# A minibinder for a Roseburia acetyltransferase

The binder covers a patch of a GNAT-family acetyltransferase from Roseburia inulinivorans, where a loop near the N-terminus presents isoleucine, tryptophan and threonine beside helices bearing charged and aromatic side chains.

Target: MYERHFNIPWTILETKRCIVRELELSDMDDLFSMYAEPGMTDYMEGLYEYEEELEYQKAYIENMYRFYGYGMWLVFEKKTGTLIGRAGVEHREELNGDMELGYAIRTSFQHQGYAYEVCQAIMQYAGEELQVHLLHCLIQKENTLSEKLAIKLGFSYCGDREIDGILMSDYQIEW

Starting minibinder: SEDLELIKRFIRRRAEESGMSVEDYIIDAARQGTRAIRASFDELVEEEGLELDLVEFRRLYRQAAEELLEEAAS

In silico complex, binder last:
């Protein structure tokens, strides 16, 4: 019956150039294509194999989007309909349930202001729609692009954390 | 729950008033996303004195929409 009905993706927000919406299972090929772009996994984990990733995303839709109303969403360029990244908010056990802002823009679309545009809108959404007033960005030490973006967005360095054996800068913003 | 059933009745009514099937109404609402949920929340607060906060309303609205789609498909 109707797993399709459970997978109707909801639009979260729209910016000048982007639409941010939930992942649906028909996005899997585009997701894999994006993650295969050189440099995409330099500072983040890759995907599982297709079948395992499919099961992961089914669970994510049910347990994150449907249950909590947030998560990592897909970012599309309006002009072309192209998947250009992922961005969103998630609670983290490693942060005692506090919320993390996460973002990754396709390598070929970087340095064009997309990450700033989308993240700024997500922060506004988090405050207005989710009643979230504290966000973390956990950034690997070598990831200077993400560090510069966090600072530009108004985050402040608040010390380090070790996550799964990787030392992370803990950037935070409260409002 | 009582709030869930209230929201389902609201969705059915709005679909009918808009000349749309319940399925088409919900698909359109999902496409509009946050704007559609916020508009529905504001209207229900005004009409019914709804006492849910927006976070709880959004979750229940999506649950109601999904259950109505399941009902339409059976």

All structures and binding outcomes here are predictions from modeling, not measurements. Each variant is made from the reference, the best design so far, and compared with it. Mutations always refer to the binder.

## I27M/L54I

Versus the starting design, I27M/L54I is predicted to be the stronger binder, and it becomes the reference. In helix 2, I27 rests against the target's I8, whereas the more flexible methionine only grazes it. Position 54, in helix 4, stays peripheral, its faint contact shifting from the target's E128 and E129 to E129 and Q131. These contacts do not explain the gain.

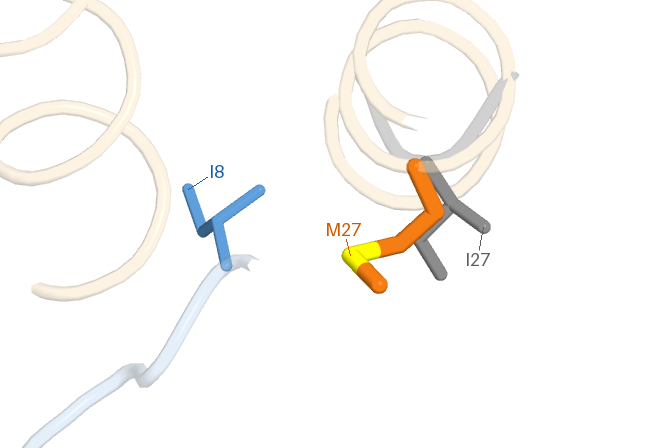
I27M beside the target's I8, with the old side chain gray, the new one orange and target residues blue. Dashes in these pictures mark polar contacts in a single prediction; the text follows the consensus of the predictions, so the two can differ.

## R35P/A73Y

With R35P/A73Y, the binder is predicted to grip better, and both mutations are kept. Neither residue at position 35, in helix 3, makes steady target contact. Near the end of helix 4, alanine only brushes the target's R4, while tyrosine lies against its H5. Elsewhere, binder R38 settles against the target's E129, and binder T34 loses a backbone hydrogen bond to the target's T11. The ring's added surface may help, but its effect cannot be separated from the proline's.

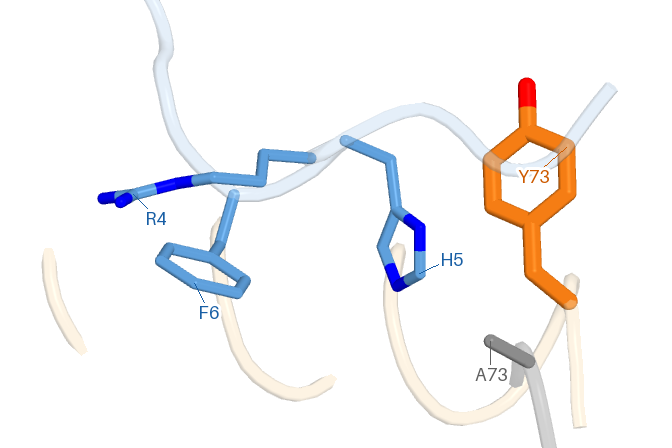
A73Y with the target's R4, H5 and F6.

## E66R

E66R is modeled as binding more tightly and is carried forward. This helix 4 position faces the target's own R66. Glutamate touches that residue and forms a salt bridge; arginine keeps the contact but brings like charges together. Arginines can stack their flat guanidinium groups, which might offset the repulsion, but the contacts alone do not account for the improvement.

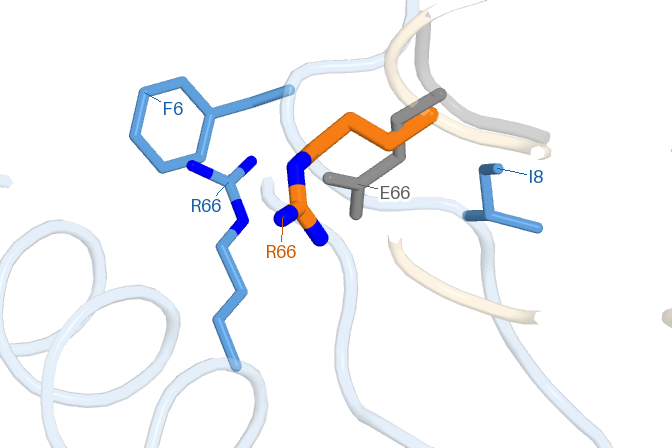
E66R with the target's F6, I8 and R66.

## A30E/V55P

One would expect A30E/V55P to bind far more weakly, and the reference stands. Binder A30, in helix 2, nestles against the target's W10 and hydrogen-bonds through its backbone to T11. Binder V55, in helix 4, meets the target's L130 and Q131. The variant cannot be placed reliably, so its contacts are unknown. Glutamate may crowd a snug site, proline may distort the helix, or both.

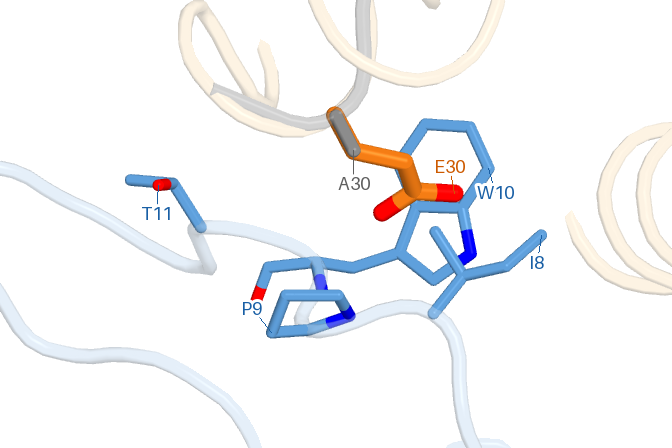
A30E, laid onto the earlier design's pose, with the target's I8, P9, W10 and T11.

## T34S

Next to the reference, T34S is predicted to bind far worse and is dropped. In helix 3, threonine hydrogen-bonds to the backbone of the target's I12 and fits against its Y125 and E129. Serine makes only a hydrogen bond to E129, and binder A65 loses contact with the target's W10. Threonine's extra methyl group probably both fills space and orients the hydroxyl.

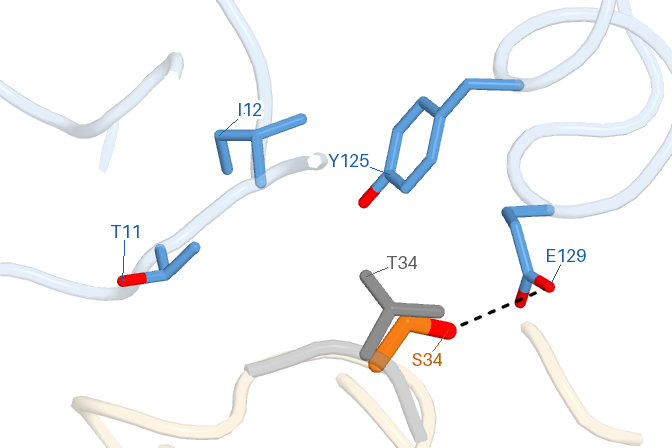
T34S with the target's T11, I12, Y125 and E129.

## E23M/I54L

The E23M/I54L variant is computed to associate much less readily and is set aside. Position 23, in helix 2, has no lasting target contact with either residue. Leucine at 54 still skims the target's E128 and E129 but no longer Q131. Binder V55 also loses Q131, while binder L69 gains the target's F6. Such small shifts do not readily explain so large a loss.

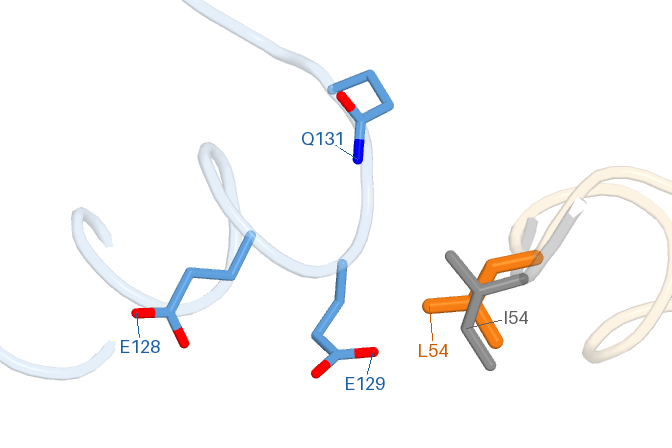
I54L with the target's E128, E129 and Q131.

## V55S

V55S is probably a weaker binder than the reference, so valine stays. Valine leans on the target's L130 and Q131, whereas serine merely brushes its E129. The smaller, polar side chain appears to give up useful nonpolar contact.

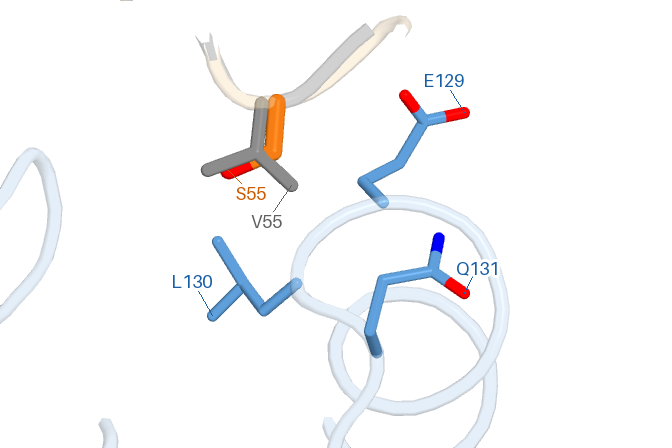
V55S with the target's E129, L130 and Q131.

## A30I/R62E

With A30I/R62E, the predicted grip is far worse, and neither mutation is kept. No trustworthy pose emerges. Isoleucine adds bulk where alanine sits close to the target's W10 and T11. In helix 4, R62 lies against the target's W10 and forms a salt bridge with its E22, which a glutamate would be expected to repel. Either mutation could be responsible.

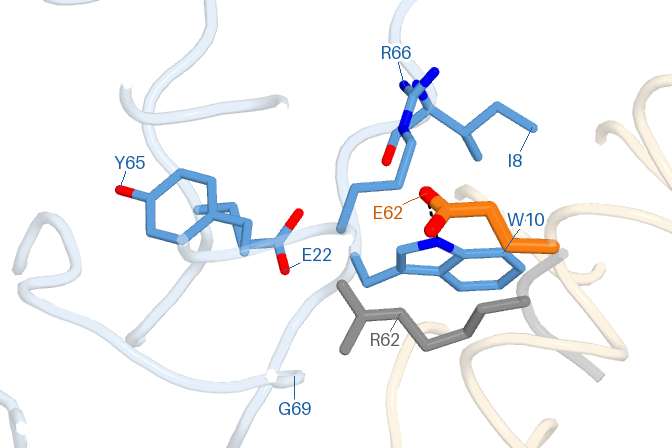
R62E with the target's I8, W10, E22, Y65, R66 and G69.

## A29V/Y73M

A29V/Y73M is modeled as binding about as tightly as the reference, which is retained. At position 29, in helix 2, alanine and valine both just reach the target's W10. Binder Y73 now rests on the target's Y2 and R4, while methionine only grazes R4. The ring's contacts seem dispensable here, unless valine compensates for them.

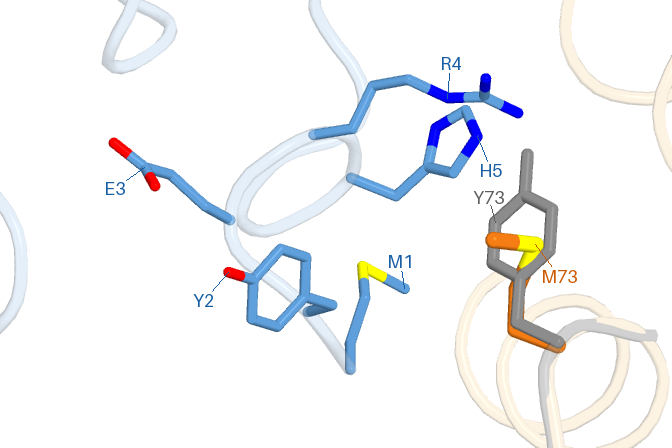
Y73M with the target's M1, Y2, E3, R4 and H5.

## D28E/F41H

One would expect D28E/F41H to bind more tightly, and it becomes the reference. Neither position 28 in helix 2 nor position 41 in helix 3 holds a steady target contact, before or after. An effect on the binder's own fold is possible, since glutamate suits helices better than aspartate, but the interface offers no explanation.

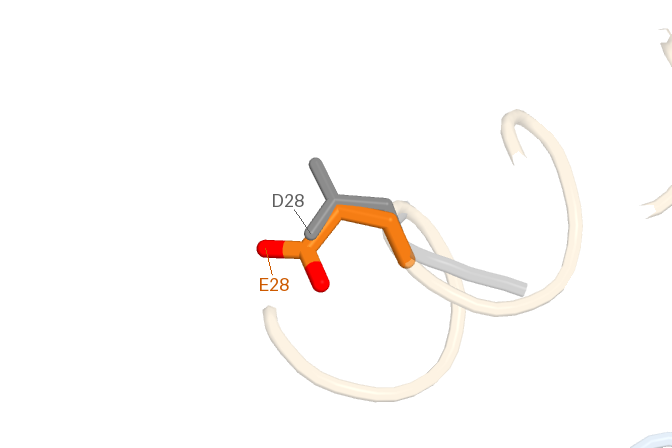
D28E, with no target residue close enough to be drawn.

## R58K

Next to the reference, R58K is predicted to bind far worse and is discarded. Arginine, in helix 4, lies along the target's E129, forming a salt bridge and a hydrogen bond to its backbone. Lysine keeps the salt bridge but trades the rest for a hydrogen bond to the target's Y125. Binder T34 also loses its backbone bond to the target's T11, which the reference has regained. Charge alone seems insufficient: arginine's reach and broad hydrogen-bonding group probably matter.

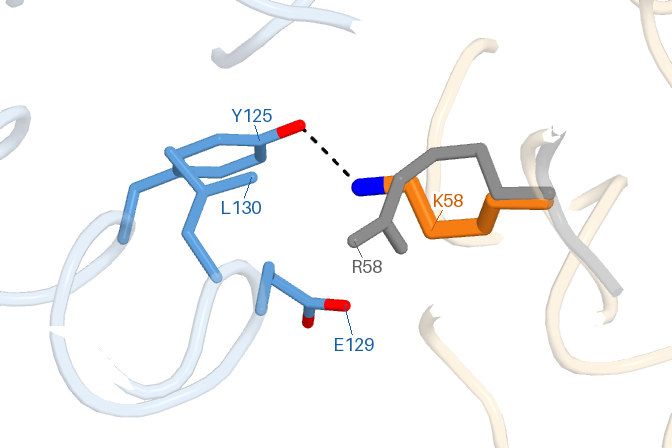
R58K with the target's Y125, E129 and L130.

## R38E/R66E

The R38E/R66E variant is computed to associate far less readily, leaving the reference unchanged. In helix 3, R38 hydrogen-bonds to the backbone of the target's E128 and pairs with its E129. Glutamate still touches E129 but opposes it with a like charge. Binder E66 restores the salt bridge to the target's R66, yet it was already the less favored residue when compared alone, so both mutations may contribute. Binder M27 also loses contact with the target's P9, and binder T34 its backbone bond to T11.

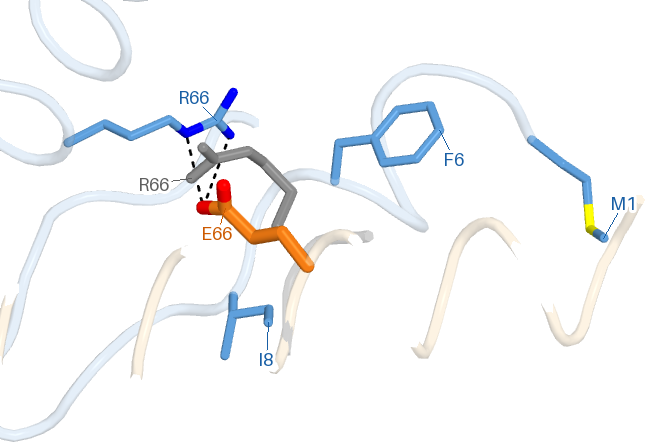
R66E with the target's M1, F6, I8 and R66.

## A30T/G33S

A30T/G33S is probably a much weaker binder and is not kept. Its placement is too uncertain to assign contacts. Threonine enlarges the residue beside the target's W10, while serine replaces a loop glycine that skims the target's T11. Crowding or an altered turn between helices 2 and 3 could explain the result.

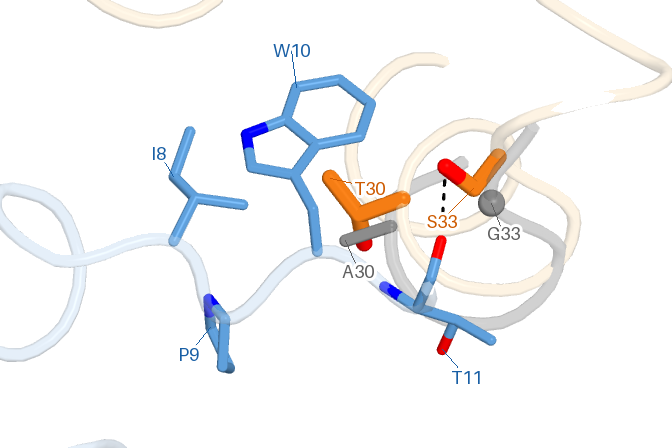
A30T/G33S with the target's I8, P9, W10 and T11.

## R31E/Y73S

With R31E/Y73S, the binder is predicted to grip worse, and the reference holds. Position 31, in helix 2, keeps its backbone hydrogen bond to the target's T11 despite the charge reversal. Serine at 73 still contacts the target's Y2, as tyrosine does. The smaller side chain or altered charge may matter, but the contacts do not settle it.

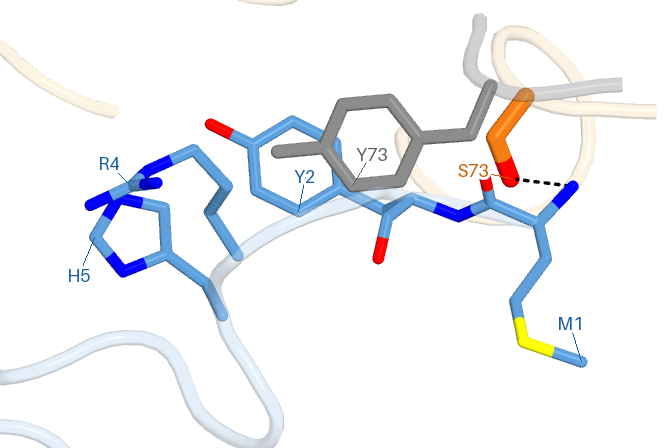
Y73S with the target's M1, Y2, R4 and H5.

## I54L/Y73S

I54L/Y73S is modeled as binding more loosely and is not adopted. Leucine, like isoleucine, only grazes the target's E129, and serine again keeps contact with its Y2. Each mutation has appeared in another weaker variant, but neither is tested alone, and the unchanged contacts leave the cause open.

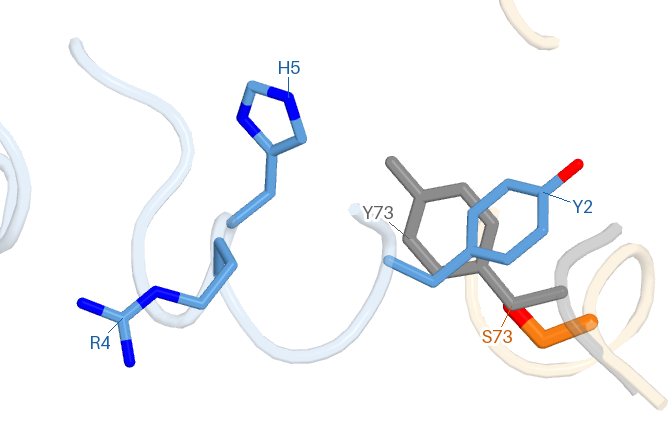
Y73S with the target's Y2, R4 and H5.

## The resulting design

The best design carries I27M/D28E/R35P/F41H/L54I/E66R/A73Y. It has a confidently modeled interface and is predicted to bind far better than the start.

Final sequence: SEDLELIKRFIRRRAEESGMSVEDYIMEAARQGTPAIRASHDELVEEEGLELDIVEFRRLYRQAARELLEEAYS

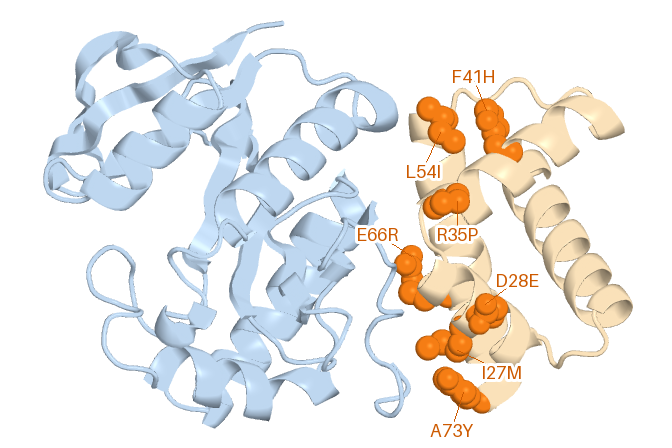
The final complex, with the target pale blue, the binder pale orange and side chains that differ from the start as orange spheres.

## What the target wants

The modeled interface has two centers. At the first, binder A30, I37, Y61, R62 and A65 surround the target's W10, while the backbones of binder A30, R31 and T34 bond to its T11. The predictions favor keeping alanine at 30, glycine at 33 and arginine at 62, opposite the target's E22, although these were only changed in pairs.

At the second, binder T34, R38 and R58 converge on the target's E129. Single mutations support threonine over serine at 34, arginine over lysine at 58, and valine over serine at nearby 55. Paired evidence also favors arginine at 38.

Around the edges, the predictions favor arginine over glutamate at 66 despite the like charge and, more tentatively, isoleucine at 54 and a large side chain at 73. They argue against bulk beside the target's W10, acidic residues facing its E22 or E129, and assuming that a conservative substitution is harmless.